# Side-chain swaps in an antibody Fv against a DUF2383 domain-containing protein

The target is a DUF2383 domain-containing protein from Gemmatimonadota, and the sequence used here may be one domain of it. The site is almost entirely helical, with acidic and a few basic side chains lying among aromatic and aliphatic ones.

Target sequence: MTSAVQDVKSRIDAIEQSYEFFLAYAAQGLTTDEGAKSGADLRDFLAKMEGALDGLAEAVEEAVGPAEPEAPWREMVDVVRADAGAALAAIRLVSAQAGVSSRLIDNLNANIHLRALLTDLFLVDELVG

Starting Fv: VH: QVQLQESGPGLVKPSETLSLTCTVSGFSVSYRLWHWVRQAPGKGLEWLGVIYPDIGTDYNTPFTSRLTISVDTSKNQFSLKLSSVTAADTAVYYCARQGFLSLDHWGQGTLVTVSS VL: EIVLTQSPDFQSVTPKEKVTITCRASQSVDDDLHWYQQKPDQSPKLLIKHASLLLSGIPSRFSGSGSGTDFTLTINSLEAEDAATYYCQQSDGIRLTFGQGTKLEIK

A model of the two together, with the target as the first chain:
């Protein structure tokens, strides 16, 4: 496994961890993250998700290879770039809020851009490497 | 390779507490959703509950008063306790890992019989 | 609670035939519907996730379709080894539910 493939796998793992935390947080019924037991963890996972999404398409492109990748892989990298960018916008908007409720995270979890990205990464995780 | 293995007593007396442990190898229990599912003989799959280690649990409604799911991260294990059992709790019990919304890894299952 | 209702409960089938199993959700689950195969005395095995994504190593005769409330698992040319019980499962949120199961037997 190349270091580029390992980077993609690490980013996918971070995204999976963060999304699963968001599911658990959404189930807590909190009106805000401020003063909540899991609130500091929420902010950490929002940042982790942002870090994993930022530059994700470039990481996938490098893992596929610096040589001329096949057209289907080039198209998939473009799909990942678009979906990661859209998901990142949603993550950043939520992160910018002074208080983040369980309901807001539940809405983030249902966000079509985030969901599309997750589905892209299932294919990428299966095929890269 | 991720592997899950259930362990615990195969026979439990009515009114006592059923206690099972899932040992996870090849993957850390931290920062993931871990599930318990059961299947009574000849019946379908029944979701019991889930834990995200150190954050929280959620239980299927009929089990809310009797079920506790816990984790021991130092042993890479998570556990189930079901109190006040009856014959209706006789089932094969599975532990499972969630990956991207589906249960992608399952233990082999362990039969627990509730009988006098 | 989201209730999943499978149809049929049981079907006796002839090899090489096309088999269709349906799963109906009591409210929309988008594409968060997954299919499992369980052979006698075995753990469930994930076949299809997110309604239509076939896992690596699963024969191409299996396919899934649908979104929202109505989902279908199709076996295009049944093999004897496909005799099993099939479950749908939803994951719209942290709480999961399973359909009641569809048992396929070979005639």
């Amino acid at each position: 496994m190349t270091s580029a493939v390992q980077d993609v796998k690490s980013r996918i793992d971070a995204i999976e961890q963060s999304y699963e935390f968001f599911l658990a947080y959404a189930a807590q019924g909190l009106t805000t993250d401020e003063g909540a037991k899991s609130g500091a963890d929420l902010r950490d996972f929002l940042a982790k998700m942002e870090g994993a999404l930022d530059g994700l398409a470039e990481a996938v492109e490098e893992a596929v290879g610096p040589a001329e990748p096949e057209a289907p892989w080039r198209e998939m990298v473009d799909v990942v770039r678009a979906d990661a960018g859209a998901a990142l916008a949603a993550i950043r908007l939520v992160s910018a809020q002074a208080g983040v409720s369980s309901r807001l995270i539940d809405n983030l979890n249902a966000n079509i851009h985030l969901r599309a990205l997750l589905t892209d990464l299932f294919l990428v995780d299966e095929l890269v490497g | 390779q991720v592997q899950l293995q259930e362990s615990g007593p195969g026979l439990v007396k009515p009114s006592e507490t059923l206690s099972l442990t899932c040992t996870v190898s090849g993957f850390s229990v931290s920062y993931r959703l871990w599930h318990w599912v059961r299947q009574a003989p000849g019946k379908g799959l029944e979701w019991l509950g889930v834990i995200y280690p150190d954050i929280g649990t959620d239980y299927n409604t009929p089990f809310t008063s009797r079920l506790t799911i816990s984790v021991d991260t130092s042993k890479n294990q998570f556990s189930l306790k079901l109190s006040s059992v009856t014959a209706a709790d006789t089932a094969v019990y599975y532990c499972a890992r969630q990956g991207f919304l589906s249960l992608d890894h399952w233990g082999q299952g362990t039969l627990v019989t509730v009988s006098s | 609670e989201i209730v999943l209702t499978q149809s049929p409960d049981f079907q006796s089938v002839t090899p090489k035939e096309k088999v269709t199993i349906t799963c109906r959700a009591s409210q929309s689950v988008d594409d968060d519907l997954h299919w499992y195969q369980q052979k006698p005395d075995q753990s469930p095995k994930l076949l299809i996730k997110h309604a239509s994504l076939l896992l690596s190593g699963i024969p191409s005769r299996f396919s899934g379709s649908g979104s929202g409330t109505d989902f279908t698992l199709t076996i295009n040319s049944l093999e004897a080894e496909d005799a099993a019980t099939y479950y749908c499962q939803q994951s719209d949120g942290i709480r999961l539910t399973f359909g009641q199961g569809t048992k396929l037997e070979i005639k």

Binder residues are labelled VH or VL and numbered sequentially along each chain, not by an antibody scheme; residues without a chain label belong to the target. Structures and outcomes alike are computed rather than measured, each effect coming from a comparison of how predicted interfaces score.

In the starting model, VH R32 pairs with D13 and E16, while VH L33, VH Y52 and VL I94 cover the helical stretch from E20 to A27. VH F100 reaches L118, VL L53 rests on F122, and VL D31 and VL D32 form salt bridges with R115. Each variant is built on the running best, initially this design, and compared with it.

## VH L33->Y

The swap VH L33->Y scores far below the starting design. In CDR-H1, the leucine lies against E20 and L23 and hydrogen-bonds to E20 through its backbone. The variant cannot be placed reliably, so its contacts are unknown, but a phenol ring may be too bulky for this space.

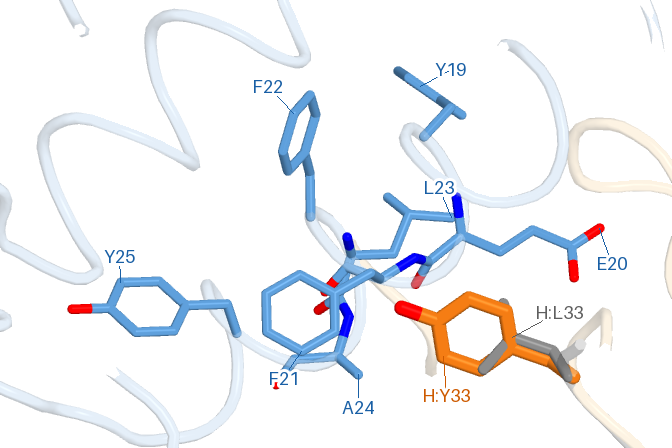
VH L33->Y overlaid on the earlier design's pose, with the old side chain in gray, the new one in orange and target residues, including E20, L23 and A24, in blue. Throughout, dashed lines are the polar contacts of just the one model drawn; a bond that most other predictions lack is treated as absent in the text.

## VH I55->H / VH Q98->N

Together, VH I55->H / VH Q98->N are predicted to destabilize the complex severely. The CDR-H2 isoleucine contacts F21 and D41, whereas the CDR-H3 glutamine only grazes E16, E20 and L23. No dependable binding geometry emerges for the variant. A polar imidazole may suit F21 less well than an aliphatic group, but neither swap is tested alone.

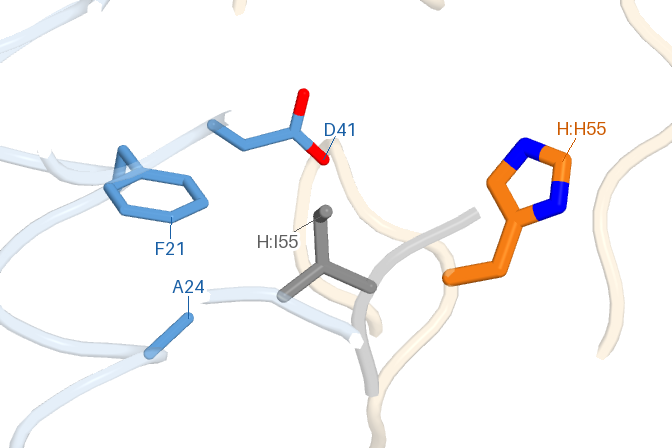
VH I55->H superimposed on the earlier design's pose, beside F21, A24 and D41.

## VH R32->Y / VH Y52->R

The variant VH R32->Y / VH Y52->R underperforms in silico by a wide margin. It removes the CDR-H1 charge that pairs with D13 and E16, along with the CDR-H2 ring that covers E20, F21 and A24. Its placement is uncertain, and either loss could be responsible.

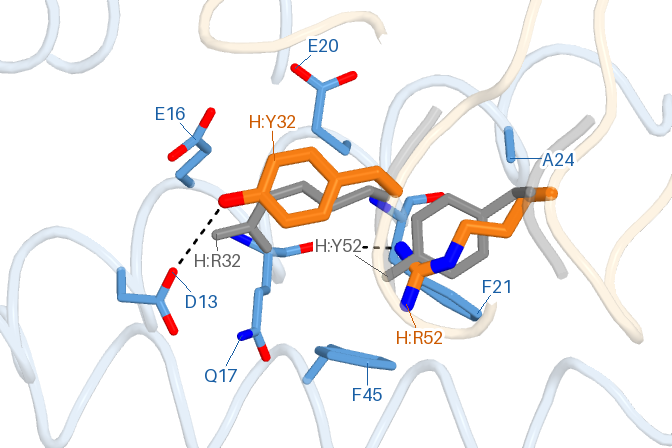
VH R32->Y / VH Y52->R, shown with D13, E16, E20 and F21.

## VL I94->F

With VL I94->F, the Fv scores far below the running best. The CDR-L3 isoleucine meets L23, A24 and A27, and the phenylalanine variant yields no trustworthy arrangement. Alanines allow close approach to a helix, so a rigid ring plausibly needs more room than is available.

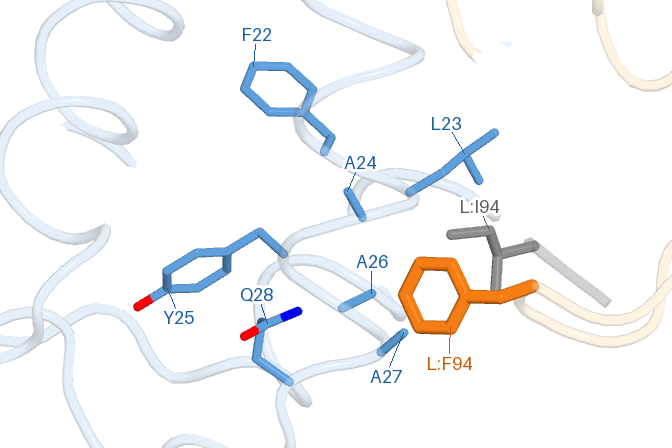
VL I94->F laid over the earlier design's pose, near L23, A24 and A27.

## VH R32->N / VH L33->K

A large predicted destabilization follows from VH R32->N / VH L33->K. The arginine's salt bridges and the leucine's nonpolar contact with L23 are both at stake. Although lysine keeps a positive charge in the loop, it apparently cannot compensate, and the model is too uncertain to show where it goes. The starting design remains the running best.

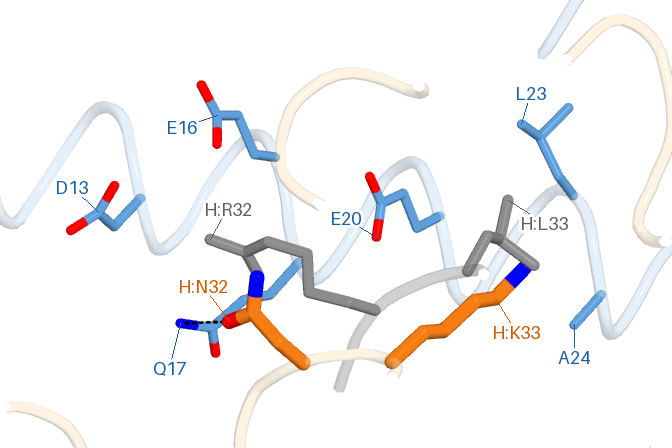
VH R32->N / VH L33->K, with D13, E16, E20 and L23.

## VH Y52->F

The swap VH Y52->F outperforms the starting design in silico and is carried forward. Removing the hydroxyl eliminates a hydrogen bond to the backbone of Q17, while the ring stays against E20, F21 and A24. The contacts show no gain that explains this. One possibility is that the hydrogen bond does not repay the cost of stripping water from the hydroxyl.

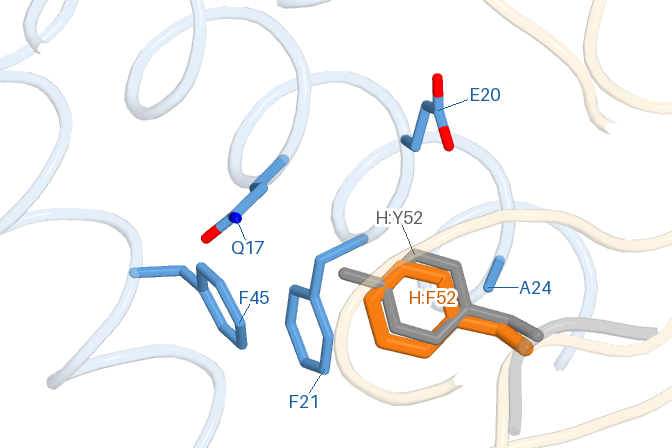
VH Y52->F among Q17, E20, F21 and A24.

## VH F52->D / VH F100->L

The pair VH F52->D / VH F100->L scores far below the new running best. Before the swaps, VH F52 covers E20, F21 and A24, and VH F100 in CDR-H3 touches I12, E16, L118 and F122; afterwards, the Fv has no reliable position. Aspartate would bring a negative charge near E20, a likely penalty, though the leucine may also contribute.

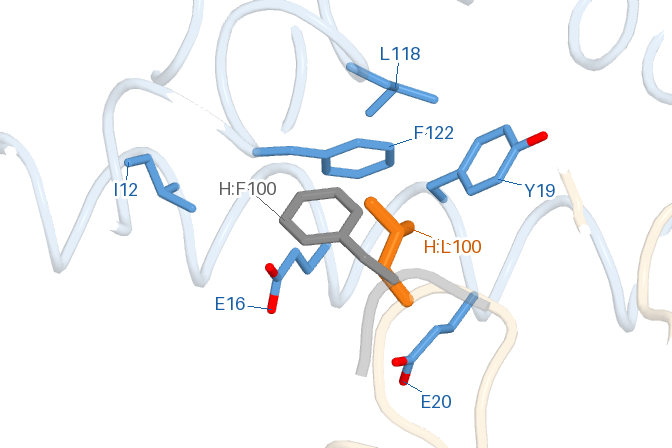
VH F100->L, with I12, E16, L118 and F122.

## VH F100->R

The variant VH F100->R scores level with the running best and is not kept. Arginine retains contact with E16 and F122, gives up I12 and L118, and adds salt bridges to E16 and D125 and a backbone hydrogen bond to E16. Elsewhere, VL D30 and VL D92 pair with R115 and VL K49 with E126, while VH L33 leaves L23. The new charge pairs seem only to offset the lost nonpolar packing.

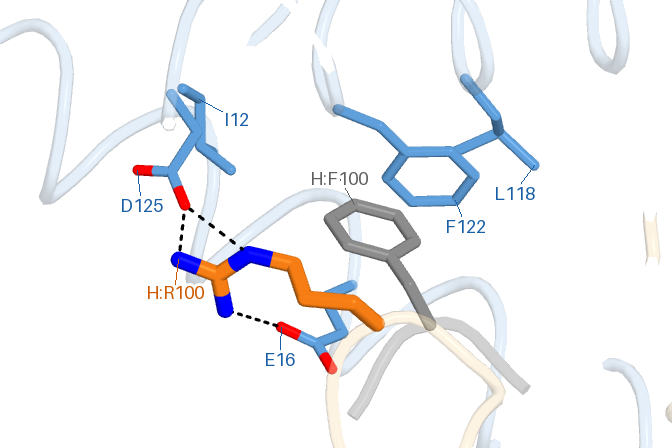
VH F100->R near I12, E16, L118, F122 and D125.

## VH Y31->P / VL I94->V

Combining VH Y31->P / VL I94->V is predicted to stabilize the complex, and both swaps enter the running best. Proline in CDR-H1 keeps the tyrosine's contacts with Q17 and F45, while valine keeps L23 but no longer reaches A24 or A27. These contacts do not account for the gain. A stiffer loop or reduced crowding might, but the two swaps cannot be separated.

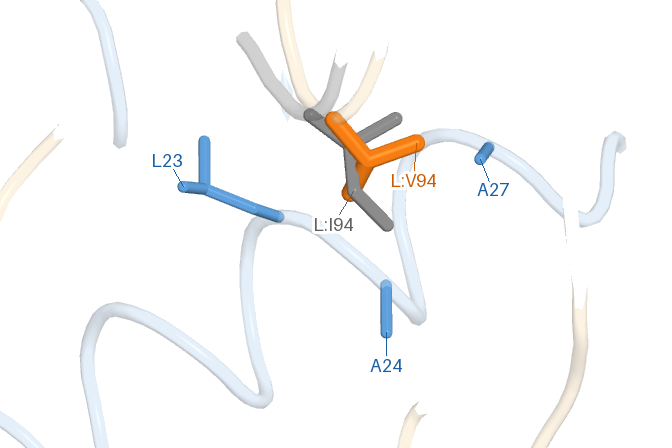
VL I94->V beside L23, A24 and A27.

## VH R32->N

On its own, VH R32->N underperforms the running best in silico. In this background the arginine forms salt bridges with D13, E16 and E20 and leans on Q17, whereas asparagine only hydrogen-bonds to E20. VH R97 picks up a salt bridge to E16, but the like-charged VH D104 also nears that glutamate, and VH I55 loses D41. A long cationic side chain appears better matched to this acidic cluster, and the arginine stays.

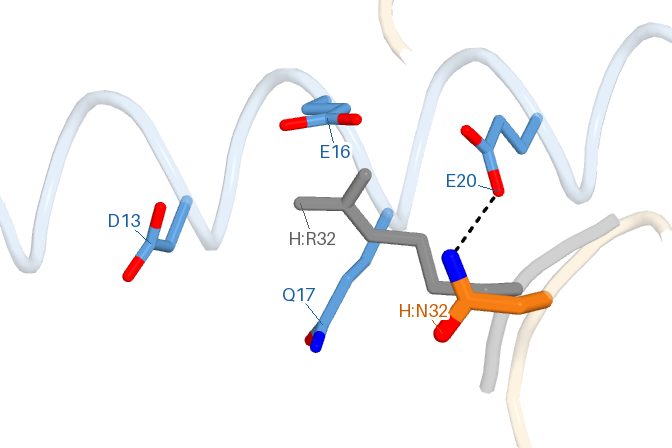
VH R32->N, with D13, E16, Q17 and E20.

## VH P31->L / VH L33->F

The double swap VH P31->L / VH L33->F scores far below the running best. The new leucine makes no lasting contact where proline touches Q17 and F45, and the phenylalanine meets E20 and A24 without the backbone hydrogen bond to E20. VH R32 loses D13, E16 and Q17, while VH Q98 and VH F100 gain contacts with E20 and VH I55 with A24. This pattern suggests a displaced CDR-H1.

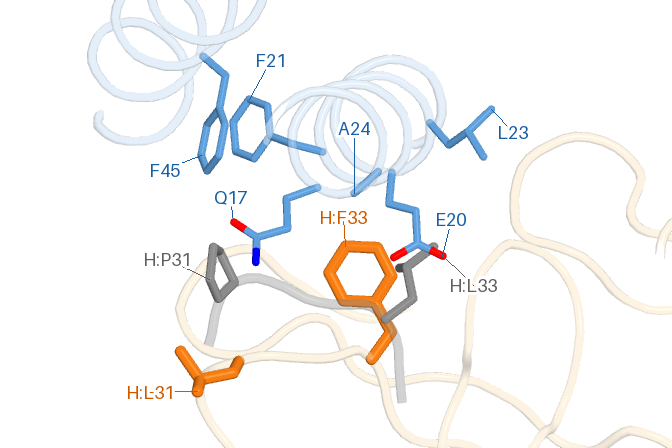
VH P31->L / VH L33->F, shown with Q17, E20, A24 and F45.

## VH P31->N

With VH P31->N, the design scores above the running best and replaces it. Asparagine preserves the packing against Q17 and F45 and adds a hydrogen bond to Q17. VH F100 also gains a backbone hydrogen bond to E20, although VH R32 no longer leans on Q17. Amides can both donate and accept hydrogen bonds, so pairing with the glutamine is a plausible source of the gain.

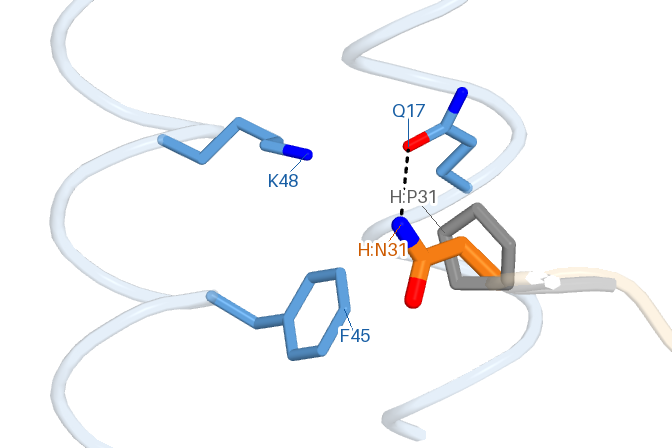
VH P31->N near Q17, F45 and K48.

## VH F52->N / VL L53->E

The swaps VH F52->N / VL L53->E are predicted to destabilize the complex greatly. The phenylalanine spans E20, F21, A24 and F45, of which asparagine retains only A24; nearby, VH D54 moves against F21 and VH I55 trades D41 for A24. In CDR-L2, glutamate still touches F122 but sets a charge beside its ring. Both swaps probably weaken nonpolar packing, in unknown proportions.

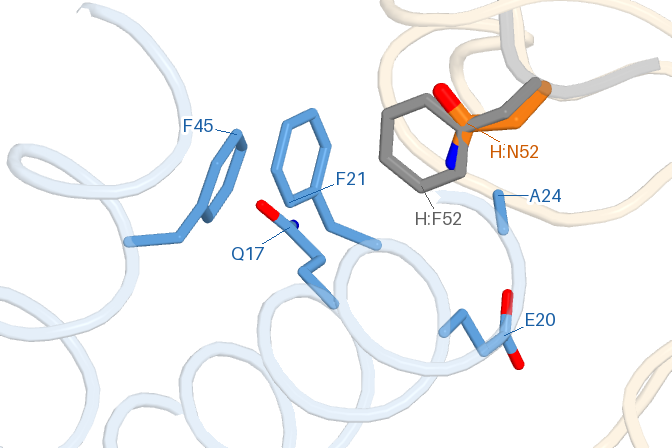
VH F52->N among E20, F21, A24 and F45.

## VH G99->K

The swap VH G99->K leaves predicted stability essentially unchanged and is not carried forward. Glycine in CDR-H3 only brushes E20, whereas lysine lies along E16 and forms salt bridges with E16 and D125. Meanwhile VL K49 loses contact with F122. That loss, or the cost of desolvating and ordering a lysine, may cancel the benefit.

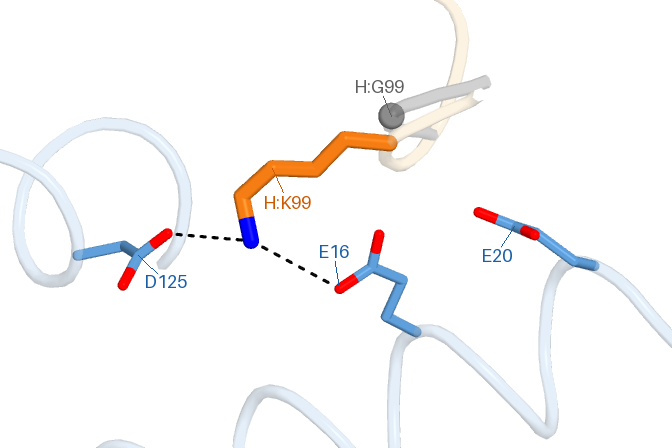
VH G99->K, with E16, E20 and D125.

## VH L33->F

Tested alone, VH L33->F underperforms heavily in silico. The ring touches E20 and A24, but the contact with L23 and the backbone hydrogen bond to E20 disappear. VH N31 loses its packing against F45, VH R32 against E16 and VH F52 against E20, despite new CDR-H3 contacts with Y19 and E20. The ring seems to unsettle its neighbours, which could also explain much of the result for VH P31->L / VH L33->F.

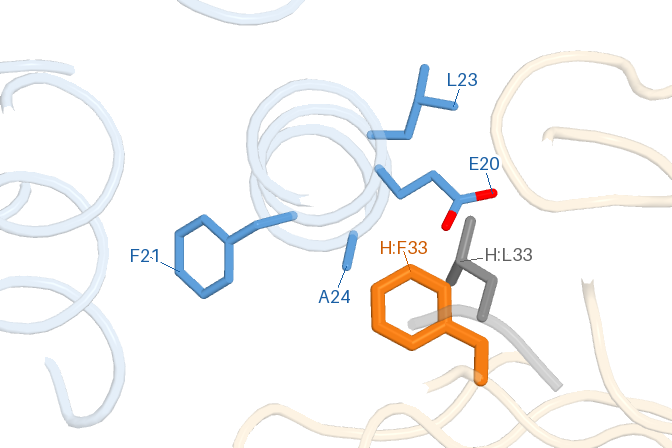
VH L33->F beside E20, F21, L23 and A24.

## The design with VH Y31->N / VH Y52->F / VL I94->V

The best design overall carries VH Y31->N / VH Y52->F / VL I94->V. It scores far above the start, and its interface is predicted with confidence.

Final Fv: VH: QVQLQESGPGLVKPSETLSLTCTVSGFSVSNRLWHWVRQAPGKGLEWLGVIFPDIGTDYNTPFTSRLTISVDTSKNQFSLKLSSVTAADTAVYYCARQGFLSLDHWGQGTLVTVSS VL: EIVLTQSPDFQSVTPKEKVTITCRASQSVDDDLHWYQQKPDQSPKLLIKHASLLLSGIPSRFSGSGSGTDFTLTINSLEAEDAATYYCQQSDGVRLTFGQGTKLEIK

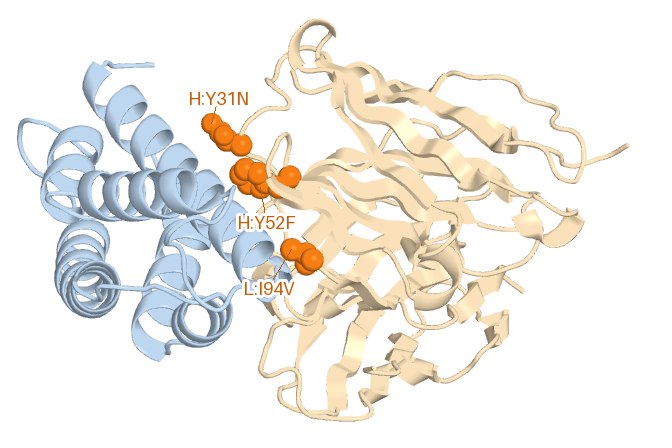
The whole final complex, with the target in pale blue, the binder in pale orange and the side chains that differ from the start as orange spheres.

## What the target asks of a binder

The predictions favor an interface centred on the helical face around E20. In CDR-H1 they favor asparagine at VH 31 to hydrogen-bond with Q17, arginine at VH 32 to pair with D13 and E16, and leucine at VH 33 to fit against E20 and L23. Phenylalanine is preferred at VH 52, over F21, A24 and F45, with isoleucine retained beside it at VH 55. A small branched residue suits VL 94 next to L23. VH F100, VL K49, VL H50 and VL L53 gather around F122, and VL D32 pairs with R115, although these light-chain contacts are not tested individually.

The predictions argue against aromatic rings at VH 33, phenylalanine at VL 94 and loss of the charge at VH 32. Replacing the VH 52 ring with a charged or small polar side chain also fares poorly, though only paired swaps show this. Extra positive charge at VH 99 or VH 100 is tolerated but brings no predicted gain, so close fit appears to matter more here than additional salt bridges.